The target is a PIN domain-containing protein from Methanomicrobiales: MNNLVIIDTNVLVSGLLNPNGKPAVIIRMMITNFLRIVLDNRIFQEYRVVLSRTKFQFSPDDIEPLLSFFKTNGLWILPPPMLLHLPDPSDLPFIELAHHTHAPVITGNRKHFPDDIIVMTPSEFLQQKSMNNTK

The starting binder is a nanobody (VHH): QVQLQESGGGLVQPGGSLRLSCAASGSSIRRAILGWYRQPPGKQREWVATIVTSRPILYADSVKGRFAISRDNAKNTVYLQMNDLKPEDTAVYYCNAFVNGQRSWGQGTQVTVSS

Structure prediction before any mutation:
């Protein structure tokens, strides 16, 4: 059974930029089916838009295989809408999915997420997995 | 649907090297996520290395610094260079590709590291 995760876009960006960092380990765990990404259309479109930004200089050949993998192997959920006042409205889809699924949100910036969902940095998530399961 | 065929396995002494090849047909690997897995005797298949396209390139801790995955899109082929081989590297090695929404596996090639 795959562990469900919700991935903030900054983790994908960081993982593509630095193959030696903890975000890249999260990407590997998804590609090898140890983790299963939870998605909705808003999150998937955000991934497409952000990863295509010219400042990152990712080629379509770098991006499309990863997005196709998430599309095919992800768990697609239509979460109930929430009425929330957020400093960053783009966080709403991640929060709605986290409330509905109880899956952790993996993010480089945990301060932007509320306390009533499970939020972890890549490092925190991997440390938890090391303590519970070394493989 | 892509079809994969591994080659280059064999018997090698500890400390030796092998280069595995995986030839793809039926579809281009240009936008494929490519990987190598292995199944040691009596154990489950385990992940070895992954290359998405040019990035990221990722390795299992047990092979970092000794193995290198690469791709040649013109030859539609993925490689695994294995150096400083150890007896625990003995396994059937499988090539894997995710392309066009489908994951495909090769038939495997035996690598045996023994004195």
């Amino acid at each position: 059974m795959n562990n469900l995760v919700i991935i903030d876009t900054n983790v994908l960006v960081s993982g593509l930029l630095n193959p030696n960092g903890k975000p890249a380990v999260i990407i590997r765990m998804m590609i090898t089916n140890f983790l299963r990404i939870v998605l909705d259309n808003r999150i998937f479109q955000e991934y497409r838009v952000v990863l295509s930004r010219t400042k990152f200089q990712f080629s379509p050949d770098d991006i499309e295989p990863l997005l196709s993998f998430f599309k095919t192997n992800g768990l697609w959920i239509l979460p109930p809408p929430m009425l929330l006042h957020l400093p960053d409205p783009s966080d709403l889809p991640f929060i709605e999915l986290a409330h509905h699924t109880h899956a952790p949100v993996i993010t480089g910036n945990r301060k932007h997420f509320p306390d009533d969902i499970i939020v972890m940095t890549p490092s925190e998530f991997l440390q938890q997995k090391s303590m519970n399961n070394t493989k | 649907q892509v079809q994969l065929q591994e080659s280059g396995g064999g018997l090698v002494q500890p400390g030796g090297s092998l280069r595995l090849s995986c030839a793809a047909s039926g579809s281009s690997i240009r936008r494929a996520i490519l990987g190598w897995y292995r199944q040691p005797p009596g154990k489950q298949r385990e992940w070895v290395a992954t290359i998405v396209t040019s990035r990221p390139i990722l390795y299992a801790d047990s092979v970092k610094g000794r193995f290198a995955i690469s791709r040649d899109n013109a030859k539609n082929t993925v490689y695994l260079q294995m150096n400083d081989l150890k007896p625990e590297d003995t396994a059937v090695y499988y090539c894997n590709a995710f392309v066009n929404g489908q994951r495909s596996w090769g038939q495997g090639t035996q690598v045996t590291v023994s004195s």

The site is largely helical. It includes an acidic patch (target D61, D62 and E64), a nonpolar surface (target I31, P65, L66 and F69), and flanking residues such as target L16, P19 and R28. Numbering runs sequentially along each chain, without an antibody scheme.

Every structure and outcome here is a model's prediction, not a measurement. Each candidate mutates the incumbent, the best binder so far, and is compared with it.

## Candidate 1: R30H

In the binder's CDR1, R30 packs against target D61 and forms a salt bridge with it. R30H is predicted to be beneficial and becomes the incumbent. The histidine hydrogen-bonds to D61, while binder T50 gains contact with target I31. Binder R31 still pairs with D61, so a second positive charge may be unnecessary.

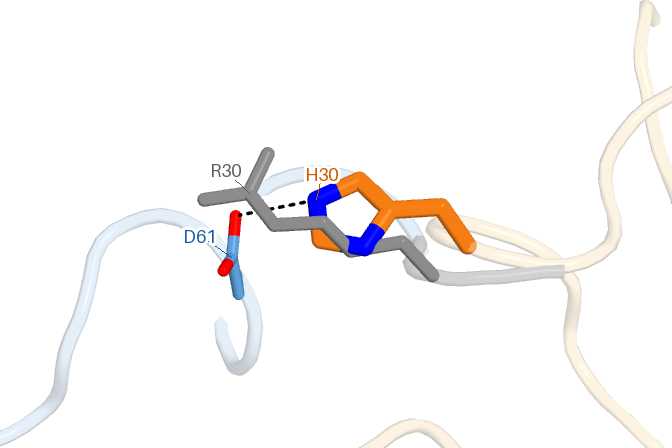
R30H beside target D61, with the old side chain gray, the new one orange and target residues blue. Here and below, any dashes link polar atoms that lie close in one sampled model; a bond that most other predictions lack is treated as absent in the text.

## Candidate 2: R103N

Binder R103, in CDR3, hydrogen-bonds to the backbone of target I31. With R103N, predicted affinity is much lower. Asparagine makes no steady contact with the target, probably because it is too short to reach that backbone.

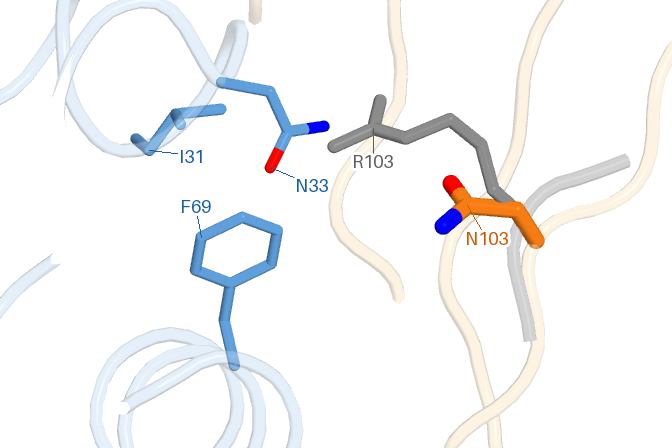
R103N with target I31, N33 and F69.

## Candidate 3: V52T and F98Y

Binder V52 in CDR2 rests on target P65, and binder F98 in CDR3 lies against target S68, F69 and T72. The calculation strongly disfavors V52T with F98Y. Threonine keeps the P65 contact, while tyrosine touches target F69 and N73 and hydrogen-bonds to T72. Both mutations add a hydroxyl near nonpolar surface, which may carry a desolvation cost, but neither can be singled out.

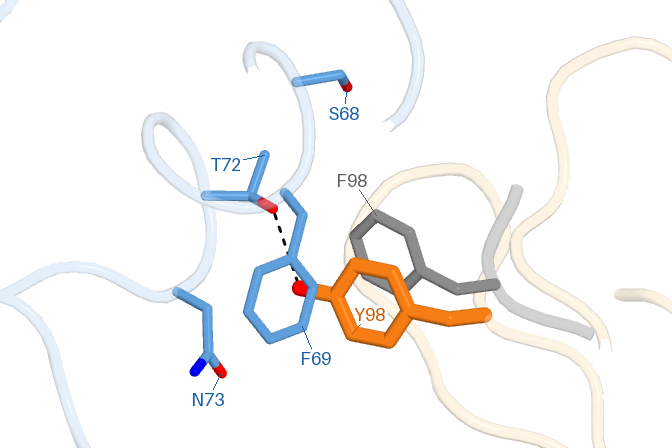
F98Y with target S68, F69, T72 and N73.

## Candidate 4: R31Q and R103L

Binder R31 makes a salt bridge with target D61 and touches E64, while binder R103 bonds to the target's I31 backbone. Combining R31Q and R103L makes binding far less likely, by the model, and no reliable pose emerges. Glutamine lacks the charge and leucine has no side-chain hydrogen-bond donor, so either loss could contribute.

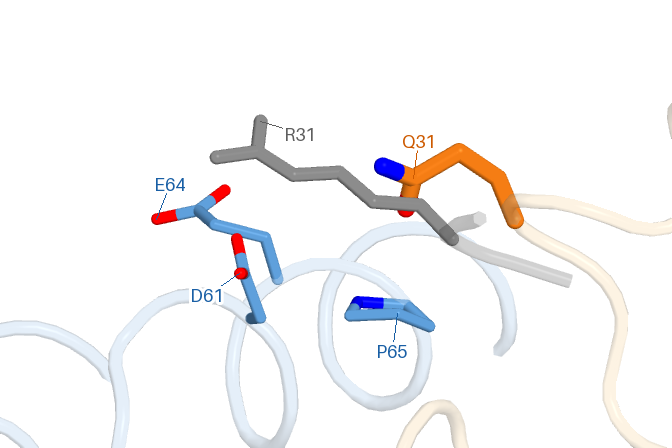
R31Q with target D61, E64 and P65.

## Candidate 5: I33M

Binder I33, in CDR1, sits against target P65, L66 and F69. I33M is predicted to be strongly deleterious. Methionine touches target I31 and F69 but leaves P65 and L66, and binder H30 loses its hydrogen bond to target D61. Hydrophobicity alone seems insufficient: the compact, branched shape of isoleucine probably matters.

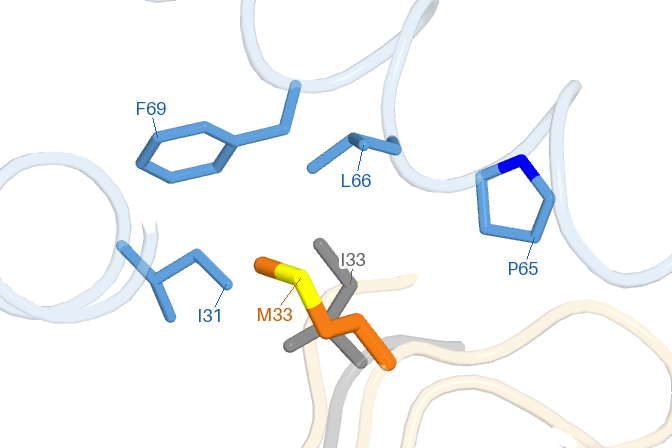
I33M with target I31, P65, L66 and F69.

## Candidate 6: S54Y and L58E

In CDR2, binder S54 hydrogen-bonds to target D62 through both backbone and side chain, and binder L58 contacts target P19 and R28. Predicted affinity falls sharply with S54Y and L58E together. The model cannot place this binder with confidence. Tyrosine may crowd D62, or glutamate may spoil the nonpolar packing despite the nearby target arginine.

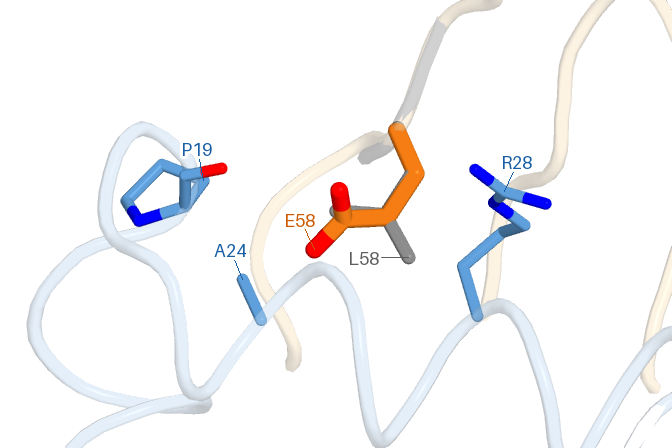
L58E laid onto the incumbent's pose, with target P19, A24 and R28.

## Candidate 7: T53I and R103N

Binder T53 in CDR2 packs against target D61 and hydrogen-bonds to its backbone, and binder R103 bonds to the backbone of target I31. T53I with R103N is heavily disfavored by the calculation, leaving the pose uncertain. Isoleucine removes a hydroxyl, but R103N alone already carries a large predicted penalty, so little can be concluded about position 53.

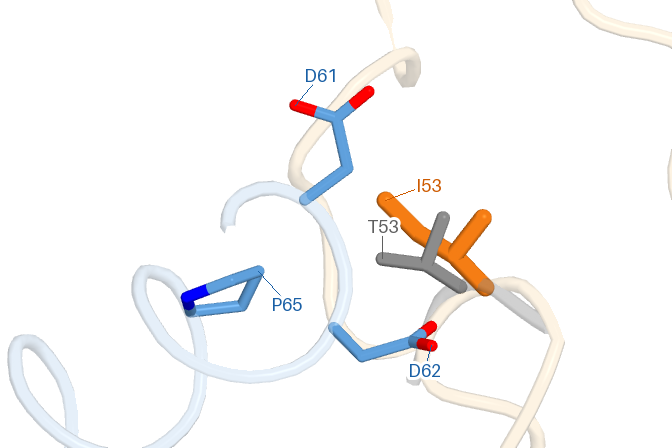
T53I with target D61, D62 and P65.

## Candidate 8: I33Y

The incumbent still has I33 against target P65, L66 and F69. By the model, the I33Y variant is much less likely to bind. No dependable pose results. A large ring plausibly overfills this space, which, like the methionine result, suggests a close fit around isoleucine.

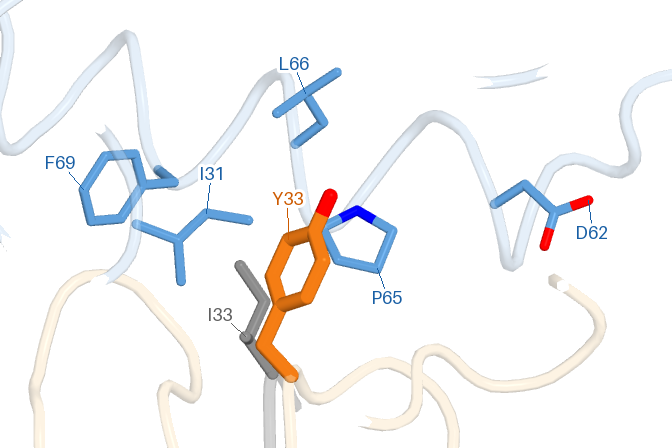
I33Y with target I31, D62, P65, L66 and F69.

## Candidate 9: R31M

Binder R31 pairs with target D61 and leans on E64. R31M is predicted to be deleterious. Methionine packs against target E64 and P65, but the salt bridge disappears, as does binder H30's hydrogen bond to D61. Neither uncharged replacement tried here can pair ionically with the aspartate, suggesting that charge is useful at this position.

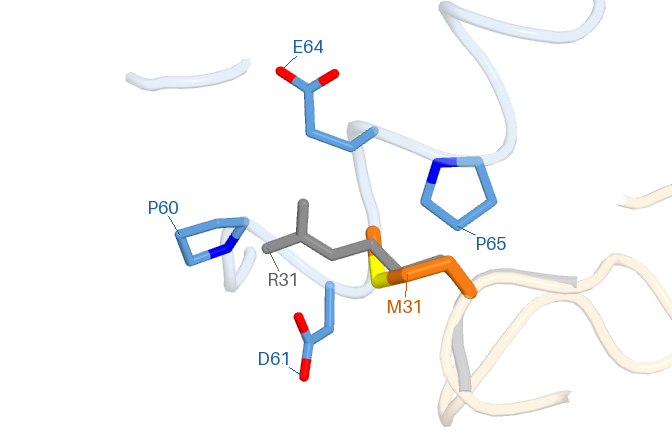
R31M with target P60, D61, E64 and P65.

## Candidate 10: F98L

Binder F98 spans target S68, F69 and T72. The calculation favors F98L, which joins R30H in the incumbent. Leucine contacts only F69, but its neighbors adjust: binder I33 shifts from target F69 to I31, and the backbone of binder N100 hydrogen-bonds to target T72. Binder T53 also bonds to target D62. A smaller side chain may let the loops settle better, even though it touches less itself.

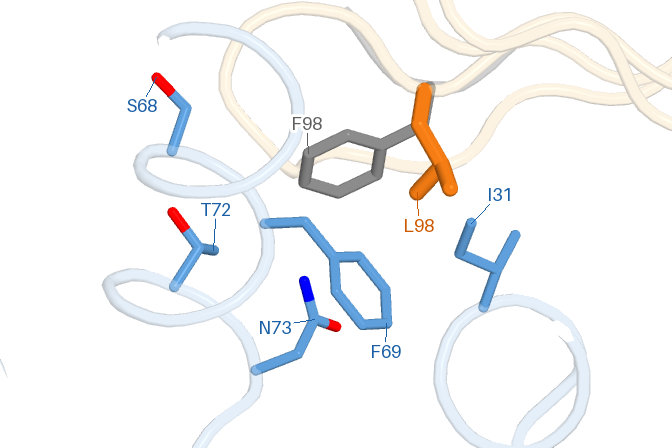
F98L with target I31, S68, F69, T72 and N73.

## Candidate 11: L58P

Binder L58 lies against target P19 and R28. With L58P, predicted affinity is lower. Proline touches target P19, N20 and A24 but leaves R28. Nearby, binder V52 loses target P65 and binder T53 loses its bond to target D62, although other contacts form. Proline's constrained backbone may reshape CDR2 unfavorably.

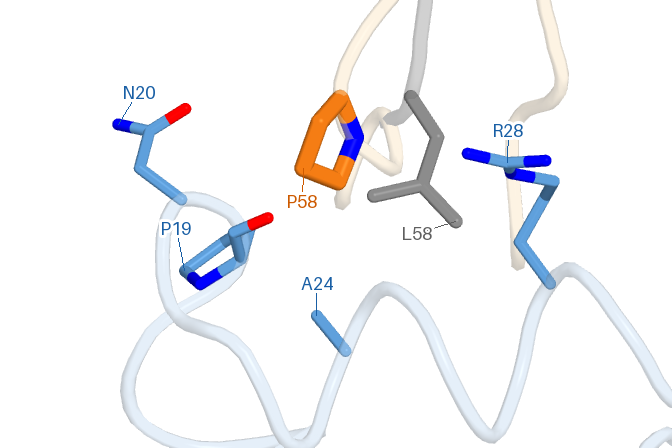
L58P with target P19, N20, A24 and R28.

## Candidate 12: G101Y

The backbone of binder G101, in CDR3, hydrogen-bonds to target N73. G101Y is predicted to be highly deleterious, and the model finds no convincing pose. Glycine may allow a turn or a close approach that a bulky side chain prevents.

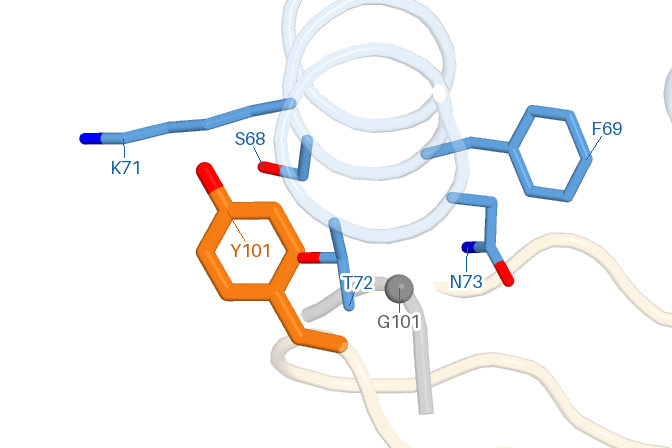
G101Y laid onto the incumbent's pose, with target S68, F69, K71, T72 and N73.

## Candidate 13: S54K

Binder S54 hydrogen-bonds to target D62. S54K is predicted to be neutral, so the incumbent stays. Lysine only grazes D62 and forms no salt bridge. The serine's bond appears dispensable, and placing a positive charge near an acid does not guarantee pairing.

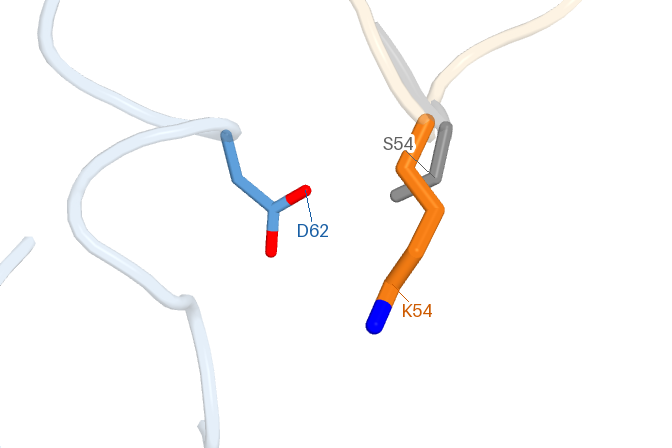
S54K with target D62.

## Candidate 14: L98I

Binder L98 touches target F69. L98I leaves predicted affinity essentially unchanged and is not kept. Isoleucine preserves the F69 contact, suggesting that this position accepts either branching pattern in an aliphatic side chain of this size.

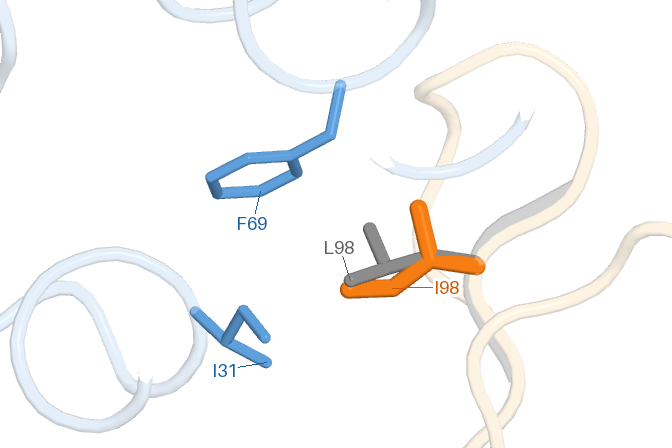
L98I with target I31 and F69.

## Candidate 15: V52I

Binder V52 packs against target P65. By the model, V52I is about as likely to bind as the incumbent, which remains in place. Isoleucine keeps P65 and also reaches target I31. There seems to be room for the extra carbon, but the added contact brings no clear predicted gain.

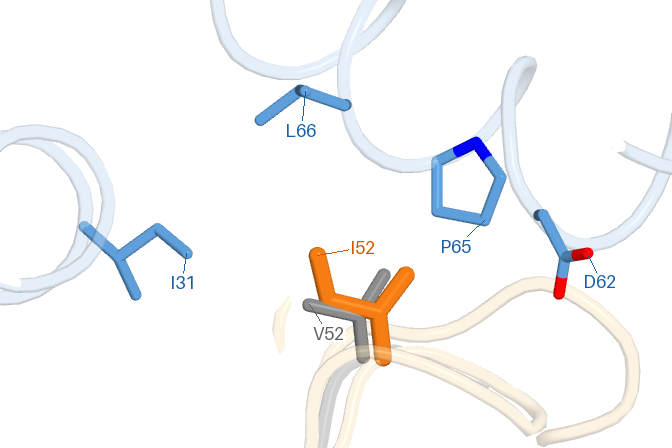
V52I with target I31, D62, P65 and L66.

## Candidate 16: S54K and P56A

Binder S54 hydrogen-bonds to target D62, while binder P56, also in CDR2, only brushes target G15, L16 and P19. S54K with P56A is favored by the calculation, and both are kept. Lysine now packs against D62 and bonds to it through the binder's backbone, alanine rests on L16, and binder R55 gains a hydrogen bond to the backbone of target F56. Since S54K alone is predicted to be neutral, the gain probably comes from P56A or from the combination. Removing proline may free the loop to fit more closely.

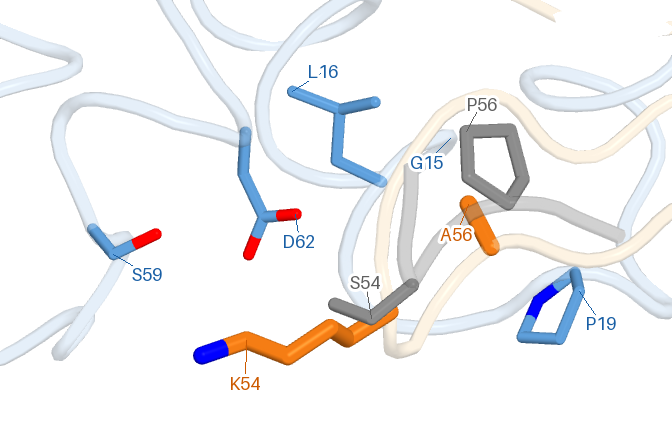
S54K and P56A with target G15, L16, P19, S59 and D62.

## What the predictions favor

The best design overall carries R30H, S54K, P56A and F98L. Its modelled interface is confident, and it is predicted to be far more likely to bind than the start.

The final sequence: QVQLQESGGGLVQPGGSLRLSCAASGSSIHRAILGWYRQPPGKQREWVATIVTKRAILYADSVKGRFAISRDNAKNTVYLQMNDLKPEDTAVYYCNALVNGQRSWGQGTQVTVSS

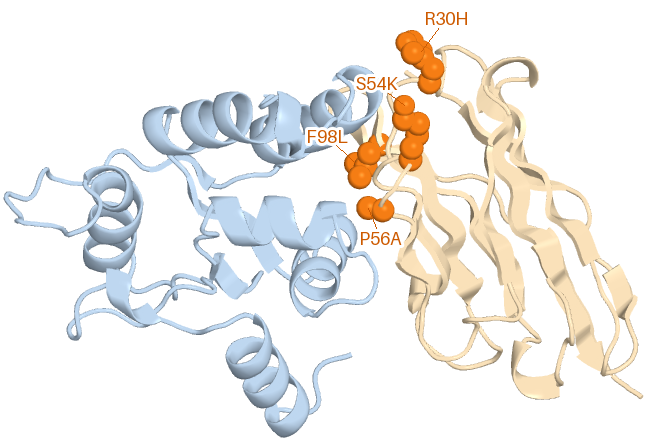
The final complex, with the target pale blue, the binder pale orange and side chains that differ from the start as orange spheres.

At the acidic patch, the predictions favor arginine at binder position 31 to pair with target D61, and histidine over arginine at 30. On the nonpolar surface they favor moderately sized, branched side chains: isoleucine at binder 33, valine or isoleucine at 52, and leucine or isoleucine at 98 against target F69.

Around the edges, they favor the long reach of binder R103 to the target's I31 backbone, binder G101 beside target N73, and binder L58 against target P19 and R28. Binder A56 suits target L16, at least alongside binder K54. Framework residues Y37 and W47 of the binder contact target T32, but their importance is untested.

The mutations to avoid, according to the model, are methionine or tyrosine at binder 33, loss of charge at 31, proline at 58, bulk at 101 and a short side chain at 103.